Student: What is the starting design, and how does it sit on its target?

The target, a DUF370 domain-containing protein from Clostridia: MYLHIGNEMMVSLDELVMIIDMESSNYREATKEYLCYAAWDKRVVYVSDNTNNRSIIITKEKIFYSPISVDTLVKRAQM

The binder, a nanobody: QVQLQQSGGGLVQAGGSLRLSCAASGRSIKNDDMGWFRQAPGKEREFVGGIMPNVDVITYADSVRGRFTISRDDAKATVYLQMNSLKPEDTAVYYCATLDRIPRGGYYESEEIWGQGTQVTVSS

Here is the predicted structure of the unmutated complex.
Amino acid sequence: MYLHIGNEMMVSLDELVMIIDMESSNYREATKEYLCYAAWDKRVVYVSDNTNNRSIIITKEKIFYSPISVDTLVKRAQM
Amino acid sequence: QVQLQQSGGGLVQAGGSLRLSCAASGRSIKNDDMGWFRQAPGKEREFVGGIMPNVDVITYADSVRGRFTISRDDAKATVYLQMNSLKPEDTAVYYCATLDRIPRGGYYESEEIWGQGTQVTVSS
């Protein structure tokens, strides 16, 4: 099963690790530290022109910055 | 293509300080994720600290937290590692790196670009 994350890009739900809401002002410090380490172990993909990204999608091998909201992504994953 | 030139290493006594510089050429690095790494002889390369503007975070490995500080000068396209209270176990080759953004026809993908390394030696 695949999740559409914008710009015709798809992520396998089997590879999905985490979705982070960039619109939240309450990033936990441990989450920010994880992102910093993970960016060097994974390939980072910027789904669009990188203005107004709303979500971060983490898979086993990649980190995606996506303009699609977490609410929309969660709804898509449940379909 | 961005290129990274490192400077500022050397020999220092324990308890001393050094500031490492990592200067970028070819383009601005204002919005780039940047990292500092180190590798002692016979050991794996380890993360020292990093700055991620996209998520507004600067973080450090536990072994250096409170002693090392990352800063940047965007006008000079330079990132710094201020190393205070140095210990012999900080002896290593230090590397800076950036996550360059490579266009892929409508999206971008990261590519690691590494500086050449600089030796830091802390004598007891």
């Amino acid at each position: 099963m695949y999740l559409h994350i914008g710009n015709e890009m798809m992520v396998s739900l089997d590879e999905l690790v985490m979705i982070i809401d960039m619109e939240s002002s309450n990033y936990r410090e441990a989450t920010k530290e994880y992102l910093c380490y993970a960016a060097w172990d994974k390939r980072v993909v910027y789904v669009s022109d990188n203005t107004n990204n709303r979500s971060i999608i983490i898979t086993k091998e990649k980190i995606f910055y996506s303009p699609i909201s977490v609410d929309t992504l969660v709804k898509r994953a449940q379909m | 293509q961005v290129q990274l030139q490192q400077s500022g290493g050397g020999l220092v006594q324990a308890g001393g300080s050094l500031r490492l510089s990592c200067a970028a050429s070819g383009r601005s690095i204002k919005n780039d994720d940047m990292g500092w790494f180190r590798q002692a002889p016979g050991k794996e390369r380890e993360f020292v600290g990093g700055i991620m503007p996209n998520v507004d975070v600067i973080t450090y490995a536990d072994s250096v937290r409170g002693r090392f500080t990352i800063s940047r000068d965007d006008a000079k396209a330079t990132v710094y590692l201020q190393m205070n209270s140095l210990k012999p176990e900080d002896t290593a080759v230090y590397y800076c790196a950036t996550l360059d953004r490579i266009p892929r026809g409508g999206y971008y993908e990261s590519e690691e670009i590494w500086g050449q390394g600089t030796q830091v030696t802390v004598s007891s």

Tutor: Numbering runs sequentially along each chain, not by an antibody scheme. The binder's framework and CDR2 cover a target helix carrying Lys32, Glu33, Cys36 and Trp40, while CDR3 forms backbone hydrogen bonds with the target's Val44 and Tyr46. Every structure and outcome here is computed, and none is measured.

Student: Take the binder's aspartate 33 to asparagine and threonine 59 to isoleucine. Asp33 grazes the target's Trp40 and Tyr46; Thr59 rests on its Glu33 and Cys36.

Tutor: Predicted binding is about the same. Asn33 stays peripheral and Ile59 keeps both partners, so neither the charge nor the hydroxyl seems essential.

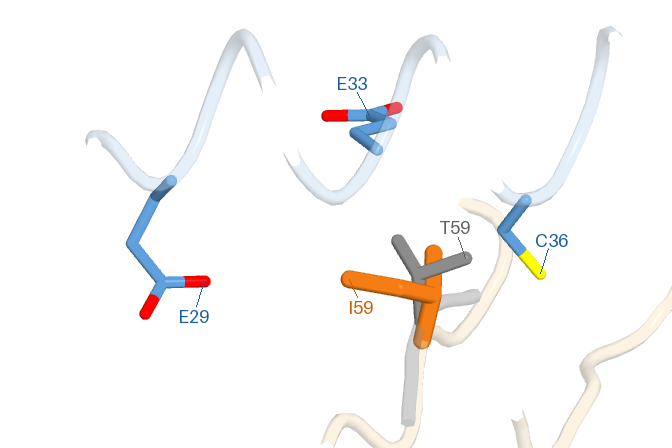
Threonine 59 to isoleucine near target Glu33 and Cys36, with old side chains gray, new ones orange and target residues blue. Throughout, dashed lines are the polar contacts of just the one model drawn; some don't hold up in repeat predictions, and the text doesn't count them.

Student: And leucine 99 to lysine? Leu99 lies against the target's Ala39 and Trp40.

Tutor: The swap is predicted to make little difference. Lys99 hydrogen-bonds to Ala39's backbone and still covers Trp40, its long carbon stem probably substituting for leucine.

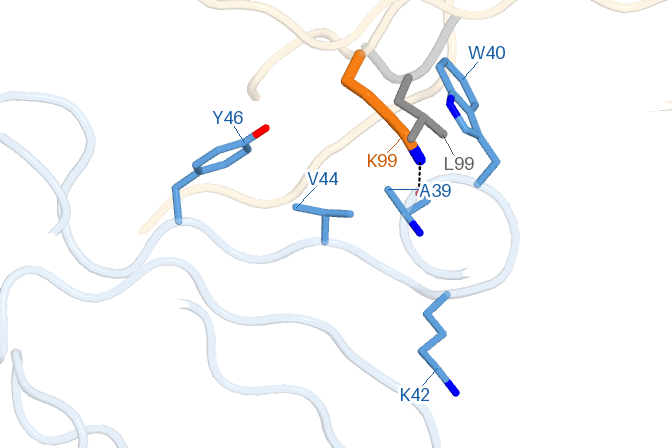
Leucine 99 to lysine beside target Ala39 and Trp40.

Student: What about tyrosine 107 to aspartate with tyrosine 108 to phenylalanine? Tyr107 touches the target's Met9, Val45 and Val47; Tyr108 pairs backbones with its Tyr46.

Tutor: This mutant is predicted to bind worse. Asp107 finds no steady partner. Phe108 touches Val45 and Tyr46, but CDR3 loses backbone bonds to the target's Asn7, Val44 and Tyr46. Perhaps a charge beside that hydrophobic patch unsettles the loop, though neither swap is isolated.

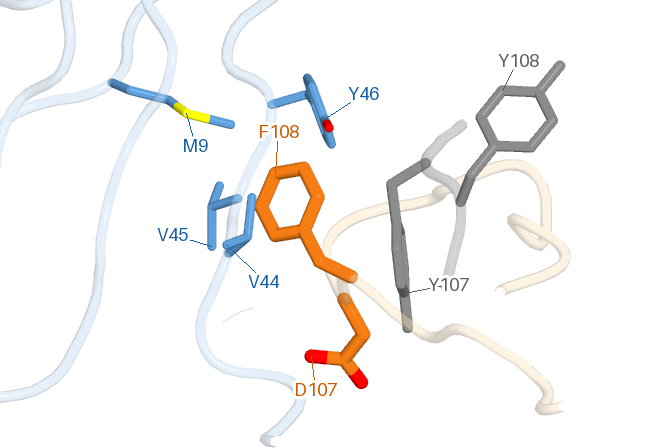
Tyrosine 107 to aspartate and tyrosine 108 to phenylalanine near target Met9, Val45 and Tyr46, with the old binder overlaid on the new pose.

Student: Glycine 35 to serine, plus serine 110 to asparagine? Gly35 hardly reaches the target's Trp40, and Ser110 hydrogen-bonds to its Val44 backbone.

Tutor: Together they are predicted to weaken binding sharply. Ser35 hydrogen-bonds to Trp40, and Asn110 keeps the backbone pairing but drops a second bond to Val44. Serine may crowd the tryptophan, but the contacts don't explain so large a loss.

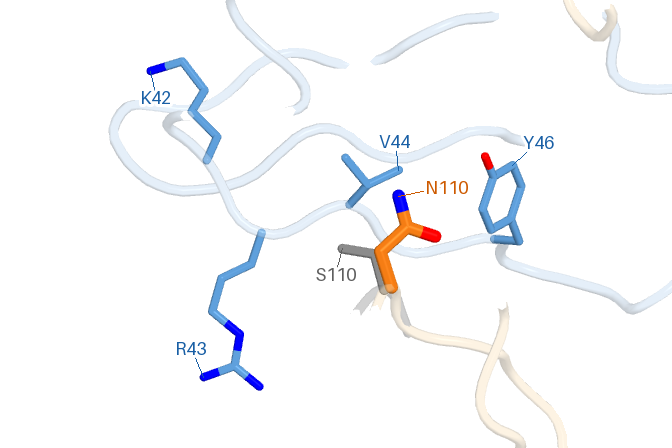
Serine 110 to asparagine beside target Val44 and Tyr46.

Student: What if that same Ser110 changes alone, serine 110 to isoleucine?

Tutor: The prediction hardly moves. Ile110 gives up the Val44 bonds and leans on the target's Ala39, Lys42 and Tyr46. Those bonds appear replaceable, which casts some suspicion on Ser35 in the previous mutant.

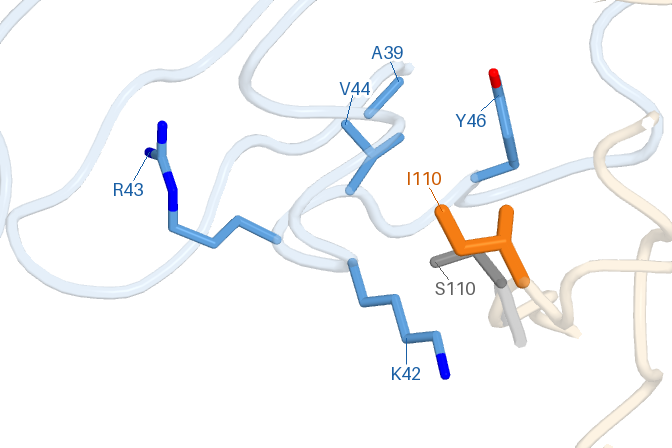
Serine 110 to isoleucine among target Ala39, Lys42, Val44 and Tyr46.

Student: How about tyrosine 108 to leucine and serine 110 to glutamine, at the residues pairing with the target's Tyr46 and Val44?

Tutor: It is predicted to bind much like the parent sequence. Both backbone pairings survive, and Leu108 also reaches the target's Asp49. The backbone probably matters more than the ring at 108.

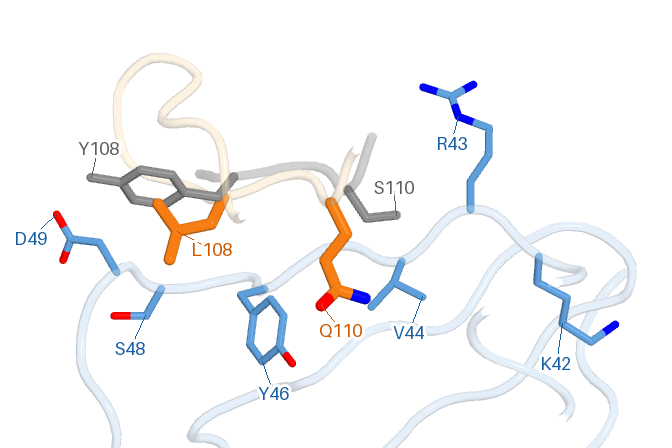
Tyrosine 108 to leucine and serine 110 to glutamine along target Val44, Tyr46 and Asp49.

Student: Alanine 97 to glycine? Ala97 sits against the target's Trp40.

Tutor: No real change is predicted. Gly97 nearly loses touch, but the binder's Trp114 now meets Trp40, possibly compensating for the missing methyl.

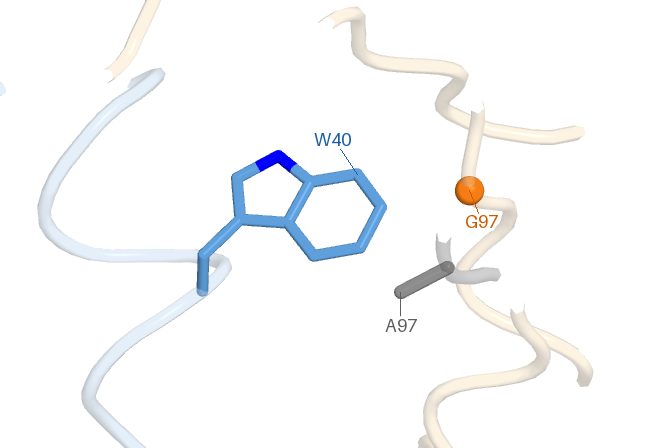
Alanine 97 to glycine beside target Trp40.

Student: And methionine 52 to aspartate? Met52 contacts the target's Leu35 and Cys36.

Tutor: That swap is predicted to strengthen binding, and the mutant becomes the parent sequence. Asp52 keeps only Cys36. The binder's Val55 gains the target's Lys32 and Tyr65, and its Asn31 gains Thr51, although the backbone pairing with Val44 goes. A shorter side chain may let CDR2 settle closer.

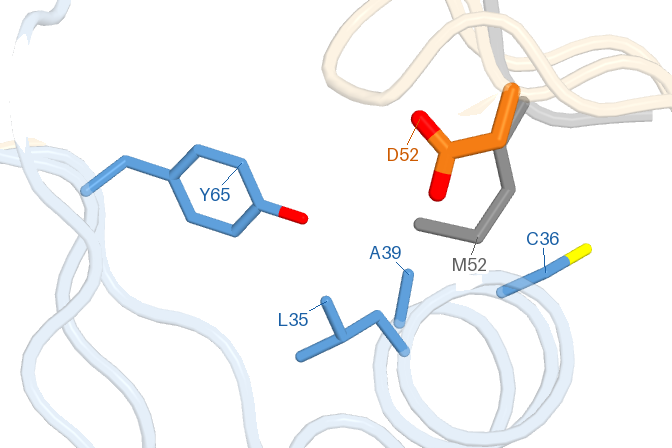
Methionine 52 to aspartate near target Leu35, Cys36 and Tyr65.

Student: Then aspartate 52 to glutamate with leucine 99 to aspartate? Asp52 touches the target's Cys36, and Leu99 its Ala39 and Trp40.

Tutor: Predicted binding is far worse, with no reliable placement from which to read contacts. A carboxylate plausibly suits Trp40's ring poorly, lacking the carbon stem that lysine offers, but the longer Glu52 could also contribute.

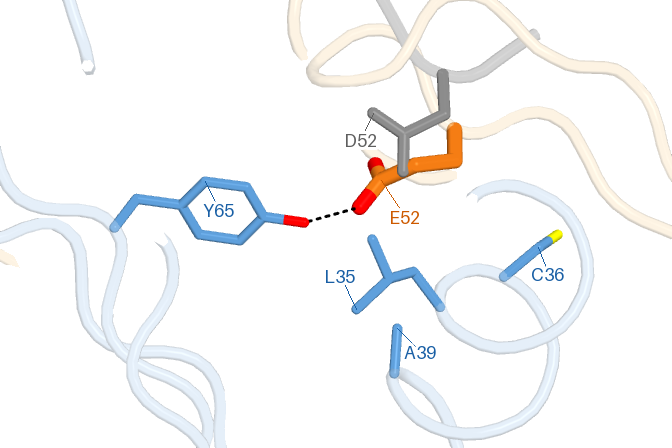
Aspartate 52 to glutamate near target Leu35, Cys36 and Ala39.

Student: Valine 57 to glutamate and leucine 99 to isoleucine? Val57 rests on the target's Lys32, while Leu99 again covers Ala39 and Trp40.

Tutor: This pair is predicted to weaken binding greatly, and the pose is too uncertain to interpret. The target's Glu29 and Glu33 might repel Glu57, or isoleucine's early branch might fit badly against Trp40.

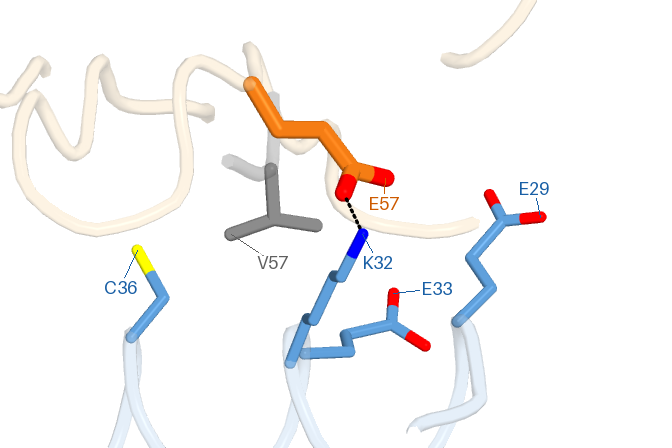
Valine 57 to glutamate near target Glu29, Lys32 and Glu33.

Student: What does glycine 106 to arginine do? Gly106's backbone hydrogen-bonds to the target's Asn7.

Tutor: It leaves predicted binding essentially level. Arg106 keeps that bond and adds a salt bridge to the target's Glu8. Such pairs often gain little when water competes for both charges.

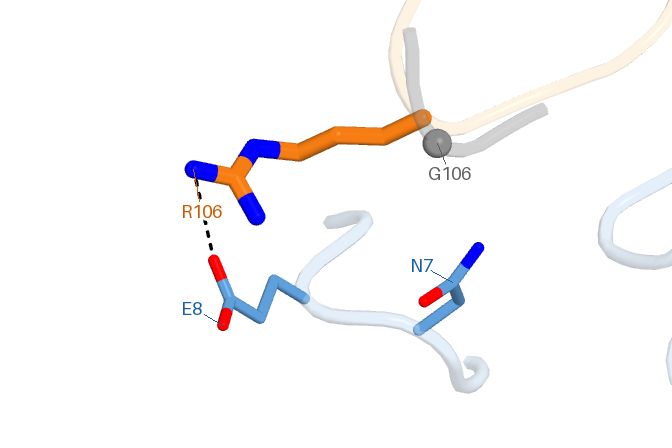
Glycine 106 to arginine beside target Asn7 and Glu8.

Student: Aspartate 32 to tyrosine with glutamate 109 to threonine? Asp32 has no stable partner, and Glu109 now only brushes the target's Val45.

Tutor: The mutant is predicted to bind better and takes over as the parent sequence. Neither new residue holds a steady contact, so the interface offers no explanation. Shedding two negative charges or altering loop shape might help.

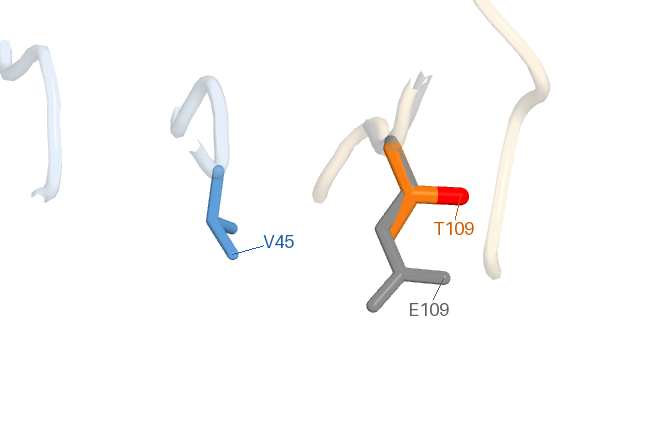
Glutamate 109 to threonine near target Val45.

Student: And aspartate 56 to asparagine, where Asp56 just skims the target's Lys32?

Tutor: Binding is predicted to stay about the same. Asn56 is equally marginal, so removing a negative charge evidently doesn't help everywhere.

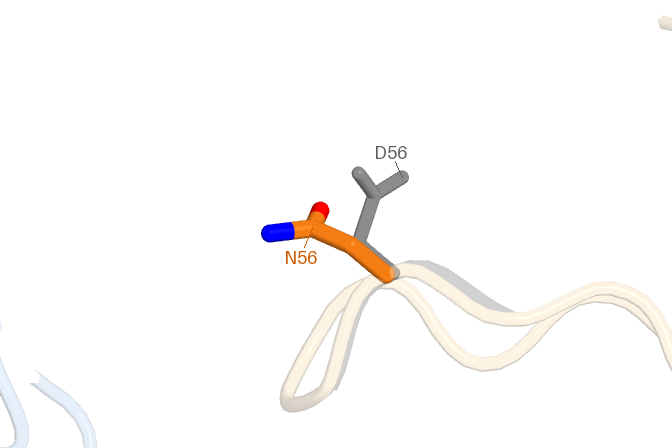
Aspartate 56 to asparagine, with no target residue near enough to draw.

Student: What of aspartate 33 to asparagine, asparagine 54 to threonine and tyrosine 107 to glycine? In the parent sequence, these touch the target's Trp40, its Tyr65, and its Met9 and Val45, respectively.

Tutor: The trio is predicted to strengthen binding, and all three are carried forward. Asn33 and Thr54 keep their partners, Gly107 makes only glancing contact, and the binder's Glu112 trades Trp40 for a salt bridge with the target's Lys42. Glycine may let CDR3 relax, but no swap earns sole credit. Since the ring at 107 is dispensable here, its loss alone may not explain the earlier aspartate mutant.

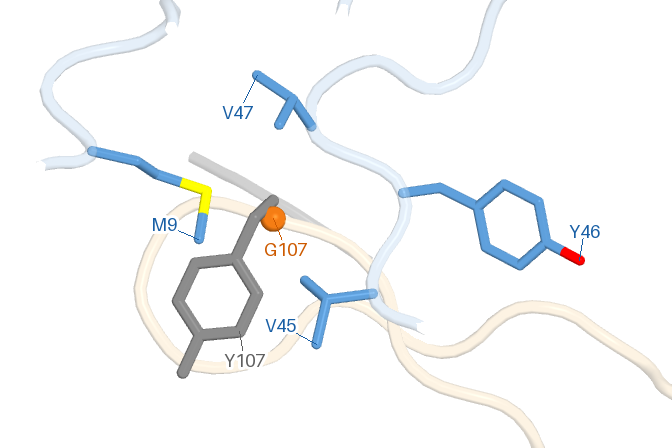
Tyrosine 107 to glycine near target Met9, Val45 and Val47.

Student: Valine 55 to tryptophan? Val55 nestles among the target's Lys32, Leu35 and Tyr65.

Tutor: It is predicted to bind worse. Trp55 reaches the target's Ile20, Ser24, Ser25 and Tyr27 and hydrogen-bonds to the Met22 and Ser24 backbones. Yet it leaves Leu35 and Tyr65, and the binder's Thr54 loses Tyr65 too. The bulky ring probably displaces CDR2.

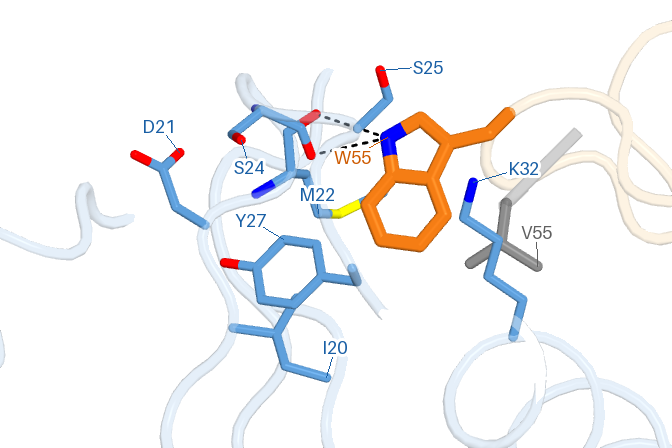
Valine 55 to tryptophan among target Ile20, Met22, Ser24, Tyr27 and Lys32.

Student: Threonine 54 to arginine, leucine 99 to phenylalanine and serine 110 to aspartate? Thr54 meets the target's Tyr65, Leu99 its Ala39 and Trp40, and Ser110 now only grazes its Lys42 and Tyr46.

Tutor: These swaps are predicted to weaken binding severely. Arg54 and Asp110 both hydrogen-bond to Tyr46, and Phe99 keeps leucine's partners. However, the binder's Asn33 loses Trp40 and its Val55 loses Tyr65. Added bulk may pry the surfaces apart, though the responsible swap is unclear.

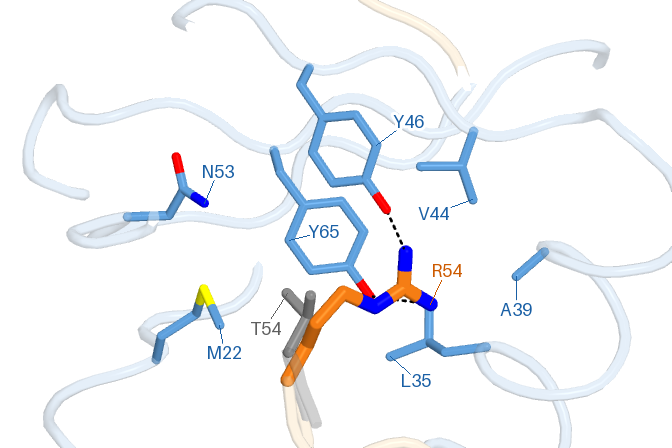
Threonine 54 to arginine near target Tyr46 and Tyr65.

Student: And valine 57 to tryptophan with arginine 101 to isoleucine? Val57 touches the target's Lys32, and Arg101 its Tyr46.

Tutor: Worse binding is predicted. Trp57 spreads across the target's Glu29, Lys32 and Glu33, and Ile101 stays on Tyr46, but the binder's Glu112 loses its salt bridge to Lys42. Either a bulky ring on that charged surface or the loss of arginine could be responsible.

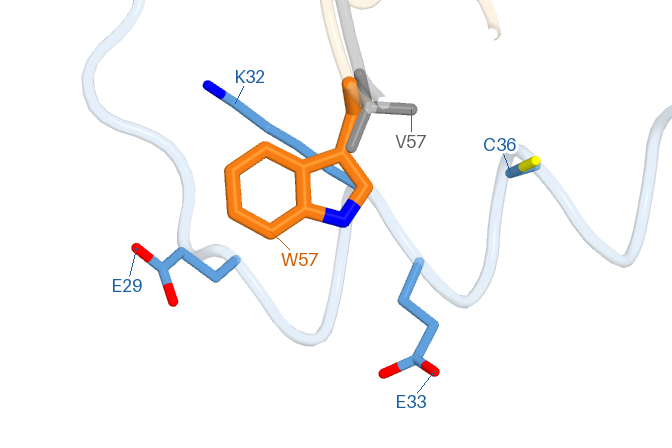
Valine 57 to tryptophan against target Glu29, Lys32 and Glu33.

Student: Which design comes out best overall?

Tutor: The one carrying Tyr32, Asn33, Asp52, Thr54, Gly107 and Thr109. It is predicted to bind far better than the starting design, with a confidently modelled interface.

Its sequence is: QVQLQQSGGGLVQAGGSLRLSCAASGRSIKNYNMGWFRQAPGKEREFVGGIDPTVDVITYADSVRGRFTISRDDAKATVYLQMNSLKPEDTAVYYCATLDRIPRGGGYTSEEIWGQGTQVTVSS

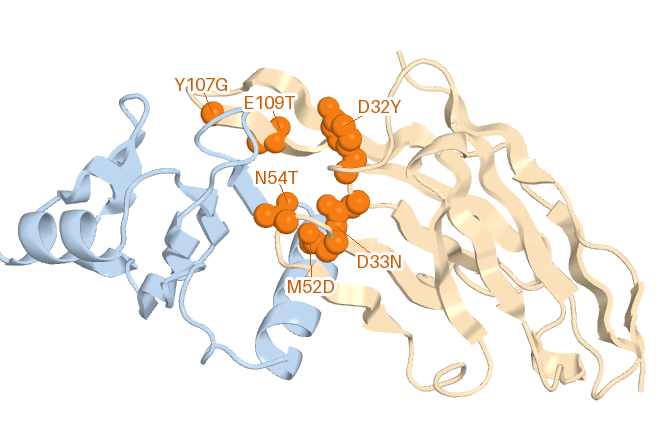
The final complex, with the target pale blue, the binder pale orange and side chains differing from the start as orange spheres.

Student: So what does this target want from a binder?

Tutor: The predictions favor enclosing the target's Trp40 with the binder's Asn33, Phe37, Ala97 and Leu99, with glycine kept at 35. Position 99 seems to suit leucine or lysine's long stem. Aspartate, isoleucine and phenylalanine there appear only in mutants predicted to bind far worse, though always alongside other swaps.

In CDR2 they favor compact side chains: Asp52 against the target's Cys36, Thr54 and Val55 against its Tyr65, and Val57 against its Lys32. In CDR3, the backbones of 106 and 108 should stay bonded to the target's Asn7 and Tyr46, with some freedom in their side chains, and Arg101 should stay on Tyr46. The binder's Arg65 and Glu112 supply salt bridges to the target's Glu33 and Lys42.

The predictions argue against tryptophan at 55 and, less certainly, against bulk or negative charge at 57 and aspartate at 107. On this surface, a close fit appears to count for more than extra contacts.